Reading the interface of a minibinder against a bacterial enzyme

Our starting design is a 92-residue helical minibinder that lies across the β-strands of its target, a bacterial nicotinic acid mononucleotide adenyltransferase, or possibly one domain of it. Every structure and outcome here comes from a prediction model, and no binding was measured.

Target sequence: MKKYILIALVFIGTAAYAQNSNEPKLEPKGDLTLVTYFYDNGAVQQEGAFNKNGALEGLWTSYDFKGDKLTQGNYSNGIKTGKWFFWTENSLKEVDFVDSKITSVNEWNRKSELAISMK

Starting binder: MKEELIEEIFELVEKISKLDKPEIEILDRAFSKLDKKIEEYEARSPPNITYLDYIIVKIVDEEVSREELENLSEEQLKIIVEVLEEVYEEFQ

The two are predicted to dock like this:
């Protein structure tokens, strides 16, 4: 965890470019352009699509560098719609969007679920 | 620069955590403002768009780490600061 700080402090010449680099893969699919973003280690960081206007469209998913999901949900012309999932360290949060507004939030405490199973 | 932005974000996290507002209202406003700012910047720089949504959730839950923020670009950090400032100001 703290290794990255020490490595950055000893950089000579080519600073933290690799940690901020994002070289997406683009693939046409009908009227959509599929896109995949990668971490520096080559793992998928996020994937989804753009519509013909360049707006976010359809299912989008992001991942941590171990390949576990962080977010998943749908866009319609750049606007979040339907049910969205957020996997945080302590919870799974379900957020419902209607017309760009949150209409409900449901939360499952991952820490409580673990504690229950240990009883 | 990034260090200053990160410190400003943590200050805003604390300010927002003290608002007497339900989580659903804070989150709704934060996503709305984030979506608007991403629309303004999309033509210039294609970002980690859904990762910023994740960071907003972590911020509202007071679970965001310095490491997570250090992984953002300076531009992404500025976007987060602006979103949080506008959310805080809206509830004054």
């Amino acid at each position: 965890m703290k290794k990255y700080i020490l490595i950055a402090l000893v950089f000579i010449g080519t600073a933290a470019y690799a940690q901020n680099s994002n070289e997406p893969k683009l693939e046409p699919k009908g009227d959509l352009t599929l896109v995949t973003y990668f971490y520096d280690n080559g793992a998928v960081q996020q994937e989804g699509a753009f519509n013909k206007n360049g707006a976010l469209e359809g299912l989008w998913t992001s991942y941590d560098f171990k390949g576990d999901k962080l977010t998943q949900g749908n866009y319609s012309n750049g606007i979040k719609t339907g049910k969205w999932f957020f996997w945080t360290e302590n919870s799974l949060k379900e957020v419902d969007f209607v017309d760009s507004k949150i209409t409900s939030v449901n939360e499952w405490n991952r820490k409580s679920e673990l504690a229950i199973s240990m009883k | 620069m990034k260090e200053e932005l990160i410190e400003e974000i943590f200050e805003l996290v604390e300010k927002i955590s003290k608002l007497d507002k339900p989580e659903i209202e804070i989150l709704d406003r934060a996503f709305s403002k984030l979506d608007k700012k991403i629309e303004e910047y999309e033509a210039r720089s294609p970002p980690n768009i859904t990762y910023l949504d994740y960071i907003i959730v972590k911020i509202v839950d007071e679970e965001v780490s310095r490491e997570e923020l250090e992984n953002l670009s300076e531009e992404q950090l500025k976007i987060i600061v602006e979103v949080l400032e506008e959310v805080y100001e809206e509830f004054q």

The binder's second helix rests against target F86, F97 and I102. The loop that follows reaches target Q45 and Q46, and the third helix runs past target L70, T88 and K93. Each mutant carries one swap in the binder and is compared with the parent sequence, the best design so far.

E67, in the fourth helix, has no lasting contact with the target. Would E67M be worth keeping?

Prediction: Not especially; binding barely changes. Methionine finds no partner either. Binder E63 loses its hydrogen bonds to target T88 and N90, apparently at little cost.

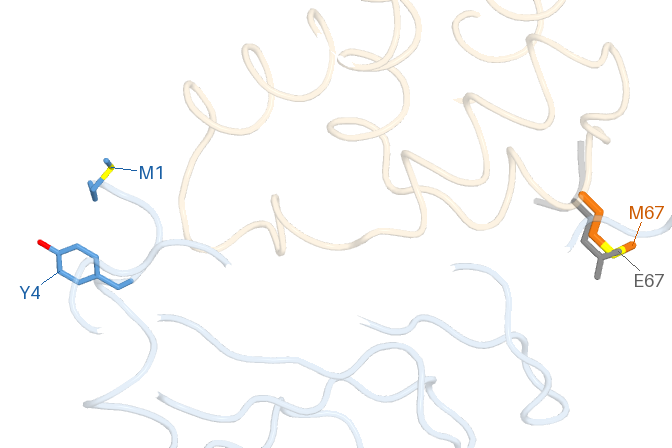
E67M near target M1 and Y4, with the old side chain gray, the new one orange and target residues blue. Only one of the repeated predictions is pictured each time, with dashes for its possible hydrogen bonds; only those that persist from model to model count as bonds in the text.

E63 itself sits in the loop after the third helix, hydrogen-bonded to target T88 and N90. Does E63S make the binder stick better?

Prediction: No, binding stays roughly where it was. The shorter serine lets go of both, which suggests that this parent depends little on them.

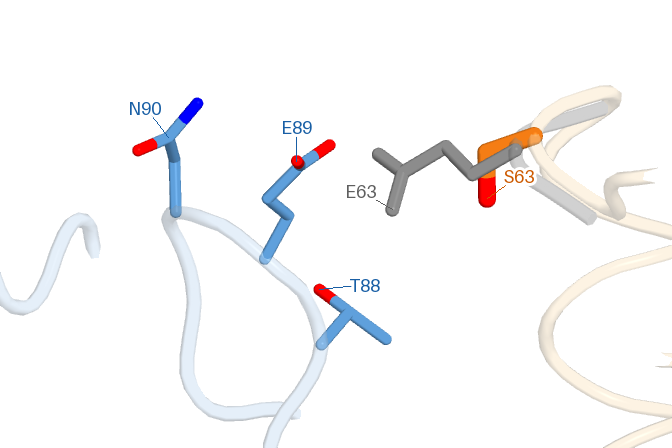
E63S with target T88, E89 and N90.

D53, in the third helix, forms a salt bridge with target K80, hydrogen-bonds to Y75 and touches F86. Does D53Q reduce binding?

Prediction: No, binding holds. Neutral glutamine keeps only the bond to target Y75. Binder T50 gains contacts with target Q46 and T71, perhaps making up for the salt bridge.

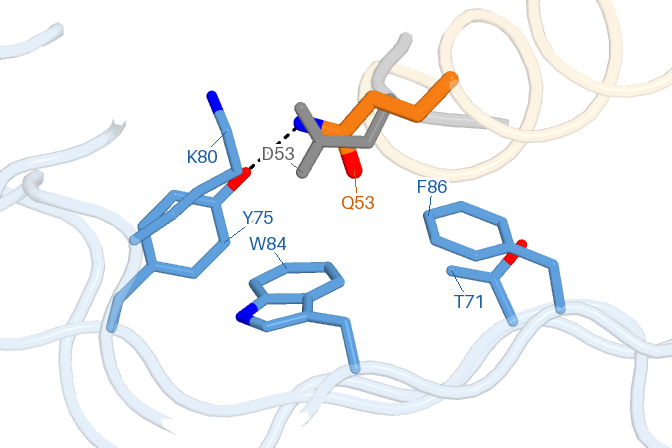
D53Q with target Y75, K80 and F86.

Return to E63 and its bonds to target T88 and N90. Does E63F undermine what the parent sequence does well?

Prediction: No, it keeps pace. The ring only grazes target N90, and the binder shifts, loosening contacts with target W60, Y75 and F86. These losses do not explain the even result.

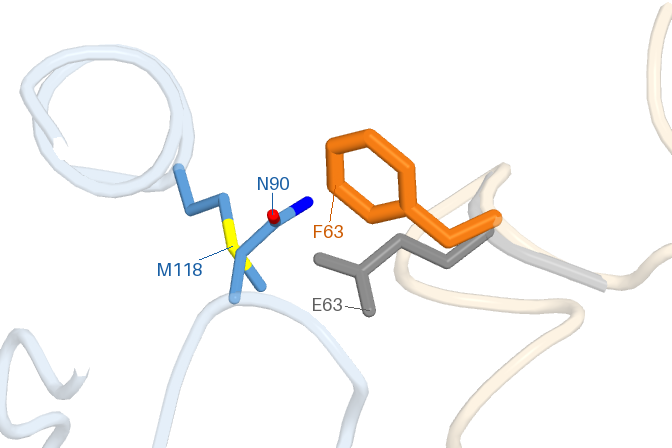
E63F with target N90 and M118, the old binder superimposed on the new pose.

D28, in the second helix, lies against target I102 and hydrogen-bonds to its backbone. Should we adopt D28H?

Prediction: No, binding declines. Histidine leans on target K101 instead, and binder L27 also leaves I102. Aspartate's small carboxylate, a good partner for a backbone NH, probably holds the helix in register.

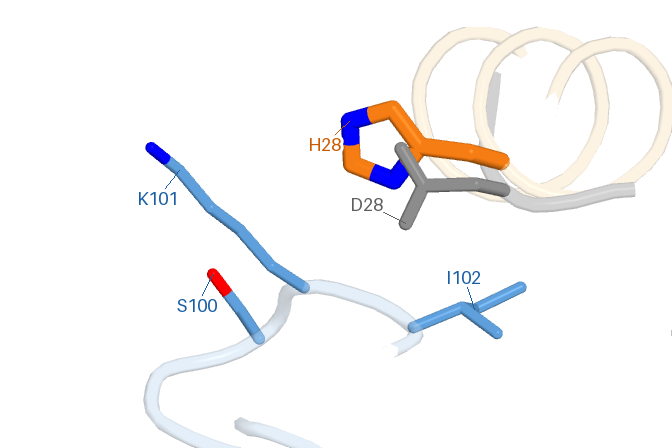
D28H with target S100, K101 and I102.

Back at E67, which makes no steady contact, does E67L strengthen binding?

Prediction: No, binding is about the same. Leucine, like methionine, stays clear of the target, so its hydrophobic surface seems to have nothing to bury against.

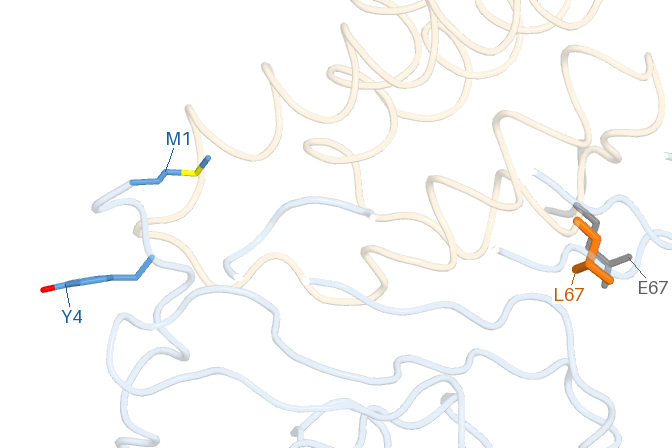
E67L near target M1 and Y4.

I38, in the second helix, also has no regular partner on the target. Does I38L weaken binding?

Prediction: No, it increases it. Leucine stays off the target too, but binder R44 now bonds to the backbone of target G78, and binder P46 settles against target Y37 and F50. Contacts with target W60 and Y75 are lost elsewhere. The effect is probably indirect, through the placement of the nearby loop. L38 joins the parent sequence.

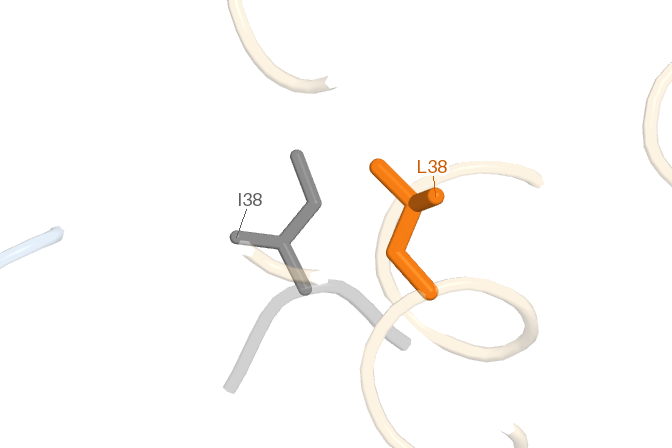
I38L, with no target residue close enough to draw.

Y54, in the third helix, rests on target L70 and T71. Does Y54Q undercut the new parent?

Prediction: No, it keeps pace. Glutamine still touches target L70 and adds a hydrogen bond to the backbone of W87, plausibly a fair trade for the ring. We stay with tyrosine.

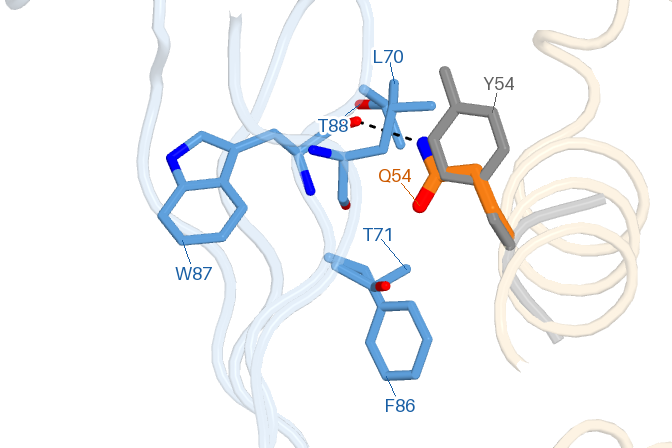
Y54Q with target L70, T71 and W87.

P46, in the binder's loop, nestles among target Y37, F50 and W60. Is P46I worth keeping?

Prediction: No, binding falls. Isoleucine only brushes target Y37, and binder R44 loses its bond to target G78, although other loop bonds form. Proline's compact, rigid ring likely both shapes the loop and fits this aromatic patch.

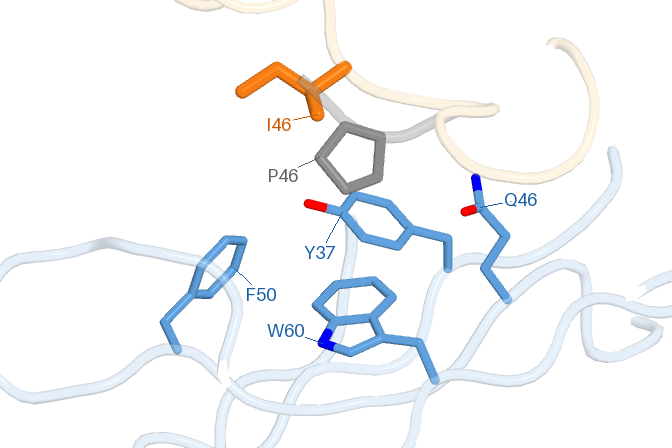
P46I with target Y37, F50 and W60.

F31, in the second helix, sits against target F86, F97 and I102. Does F31R give a firmer hold?

Prediction: No, binding is far worse. Arginine gives up the hydrophobic cluster and brings its positive charge near target K80. Lost packing and repulsion probably both contribute.

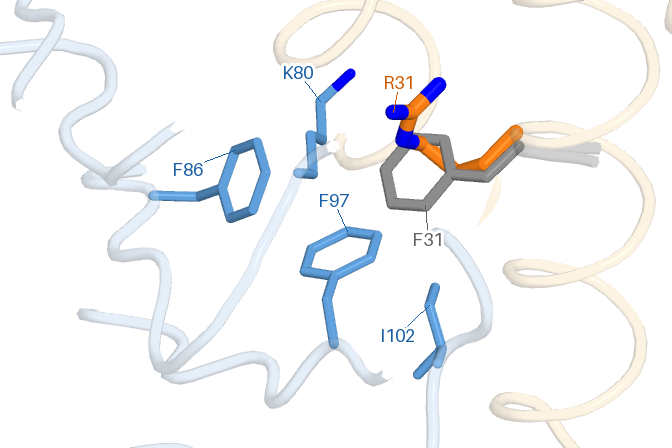
F31R with target K80, F86, F97 and I102.

I24, earlier in that helix, touches target I102, S104 and V105. Does I24A reduce binding?

Prediction: No, it improves it. Alanine keeps only target V105, while binder Y51 and K58 lose touch with target L70 and T88. The contacts do not explain the gain; perhaps a small, helix-favoring residue lets the helix seat more comfortably. A24 is carried forward.

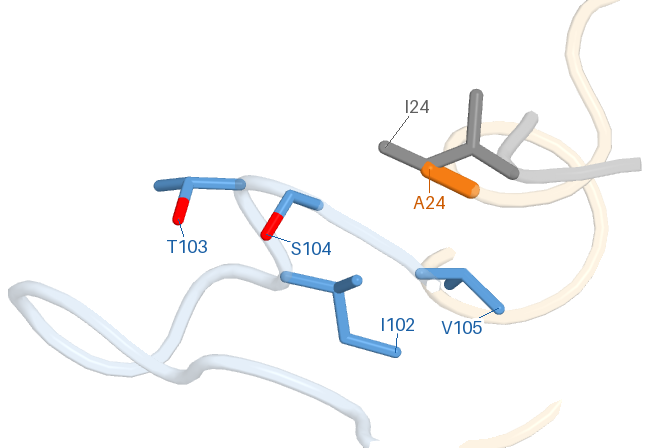
I24A with target I102, S104 and V105.

In this updated parent, F31 still meets target F86, F97 and I102. Does F31R undermine it?

Prediction: Yes, severely. The binder shifts, and arginine touches target F97 and bonds to the backbone of S100. The loss recurs without a close approach to target K80, so the missing phenyl ring is the likelier common cause.

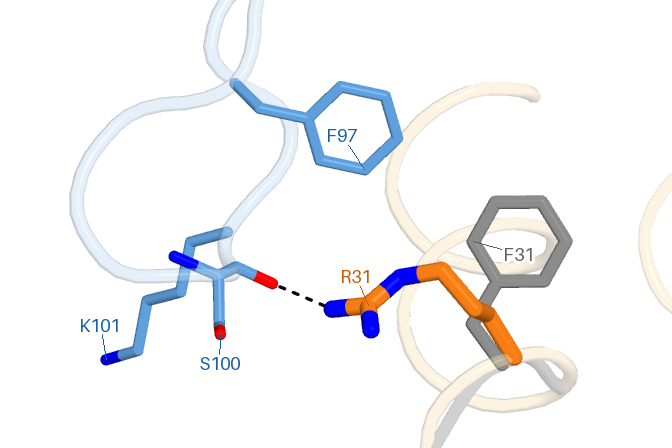
F31R with target F97, S100 and K101, the old binder overlaid on the new pose.

V57, in the third helix, lies against target F86 and K93. Would V57E be worth adopting?

Prediction: No, binding drops sharply. Glutamate keeps both neighbors and even forms a salt bridge with target K93, but the binder moves and its P46 leaves the aromatic patch. A charge beside target F86 may cost more than the salt bridge repays.

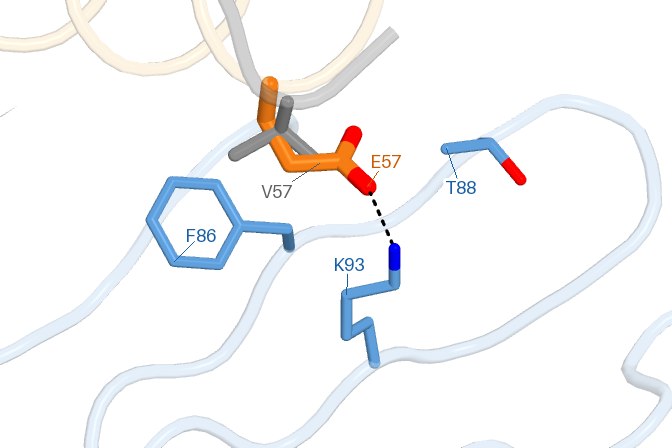
V57E with target F86, T88 and K93.

E63 now hydrogen-bonds to target T88 and sits near the like charge of target E107. Does E63Y help the binder stick?

Prediction: No, binding is much worse. Tyrosine finds no steady partner, and binder Y54 loses a bond to the backbone of target W87. Since phenylalanine was tolerated in the starting design, bulk alone is an unlikely explanation.

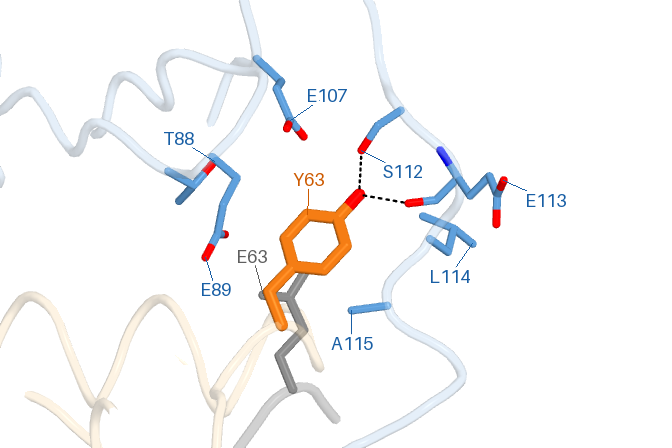
E63Y with target T88, E89 and E107.

E63N replaces that same glutamate, between target T88 and E107, with a shorter, neutral amide. Does it reduce binding?

Prediction: Yes, it does. Asparagine only skims target T88 and E89. The bond to T88 may matter more in this parent than in the starting design, though the contacts do not show why.

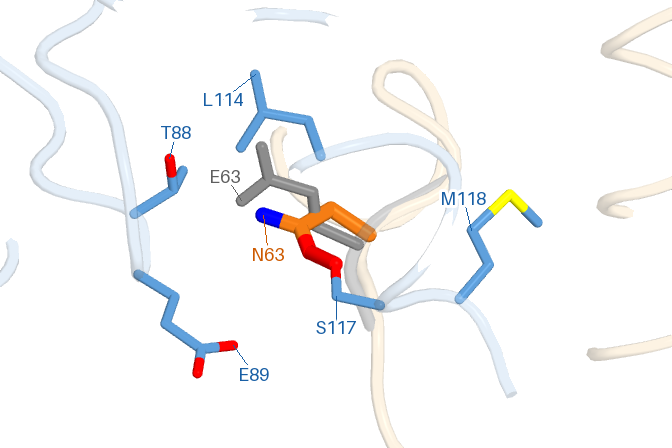
E63N with target T88 and E89, the old binder superimposed on the new pose.

P47, in the binder's loop, leans on target Y37. Does P47A undermine the parent sequence?

Prediction: Yes, binding weakens. Alanine leaves target Y37 and makes only glancing contact with Q46. As at the neighboring proline, ring contact and backbone stiffness probably both count.

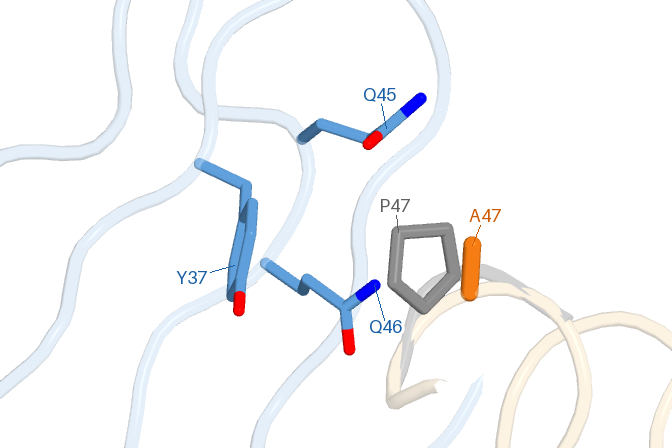
P47A with target Y37, Q45 and Q46.

I49, in the same loop, makes just a light contact with target Y75. Is I49R one to keep?

Prediction: No, binding declines steeply. Arginine reaches target L56, but binder Y54 and E63 lose their bonds to target W87 and T88. A long, charged side chain may unsettle the loop, though the new contacts leave the size of the drop unexplained.

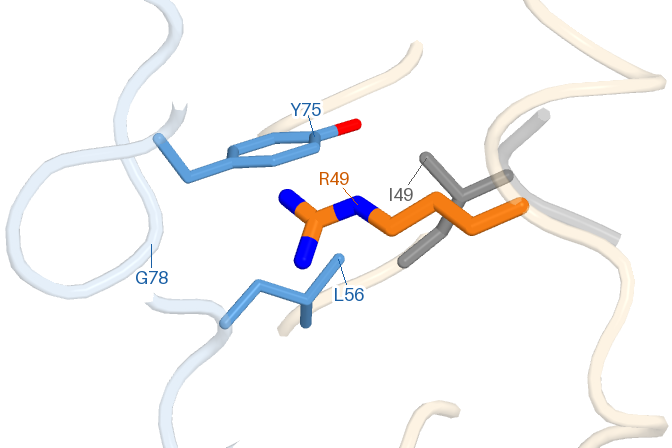
I49R with target L56, Y75 and G78.

T50, just before the third helix, touches and hydrogen-bonds to target Q46. Does T50D make the binder stick better?

Prediction: Yes, binding improves. Aspartate keeps that bond, adds one to target Y75, lies against W84 and forms a salt bridge with K80. Binder P46 gives up target F50 and W60, but a short acid seems well matched to these donors and the nearby positive charge. D50 is kept.

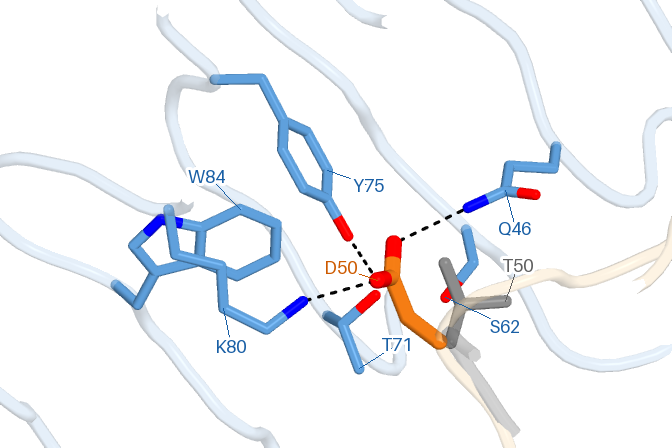
T50D with target Q46, Y75, K80 and W84.

The best design combines I38L, I24A and T50D. It is predicted to bind far better than the start, and its interface is modelled with confidence.

Final binder: MKEELIEEIFELVEKISKLDKPEAEILDRAFSKLDKKLEEYEARSPPNIDYLDYIIVKIVDEEVSREELENLSEEQLKIIVEVLEEVYEEFQ

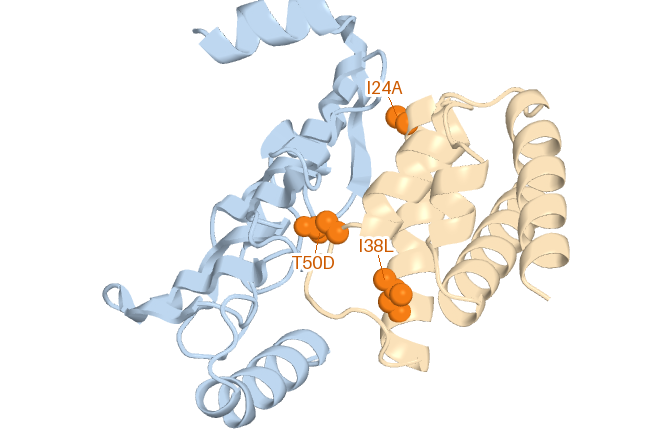
The final complex, target pale blue and binder pale orange, with the changed side chains as orange spheres.

So what does this target want? The predictions favor a hydrophobic center, with binder F31 against target F86, F97 and I102, and an uncharged V57 beside target F86. Along the second helix they favor aspartate at 28 for the backbone of target I102, a small residue at 24, and leucine at 38, away from the interface.

In the binder's loop, they favor prolines at 46 and 47 against target Y37, isoleucine over arginine at 49, and aspartate at 50 facing target Q46, Y75 and K80. Glutamate is the safest choice at 63, where tolerance depends on the parent. Binder positions 53 and 54 each accept glutamine, and hydrophobic residues at 67 add nothing. Above all, the predictions warn against putting a charge at binder 31, 49 or 57, even when it offers a new contact.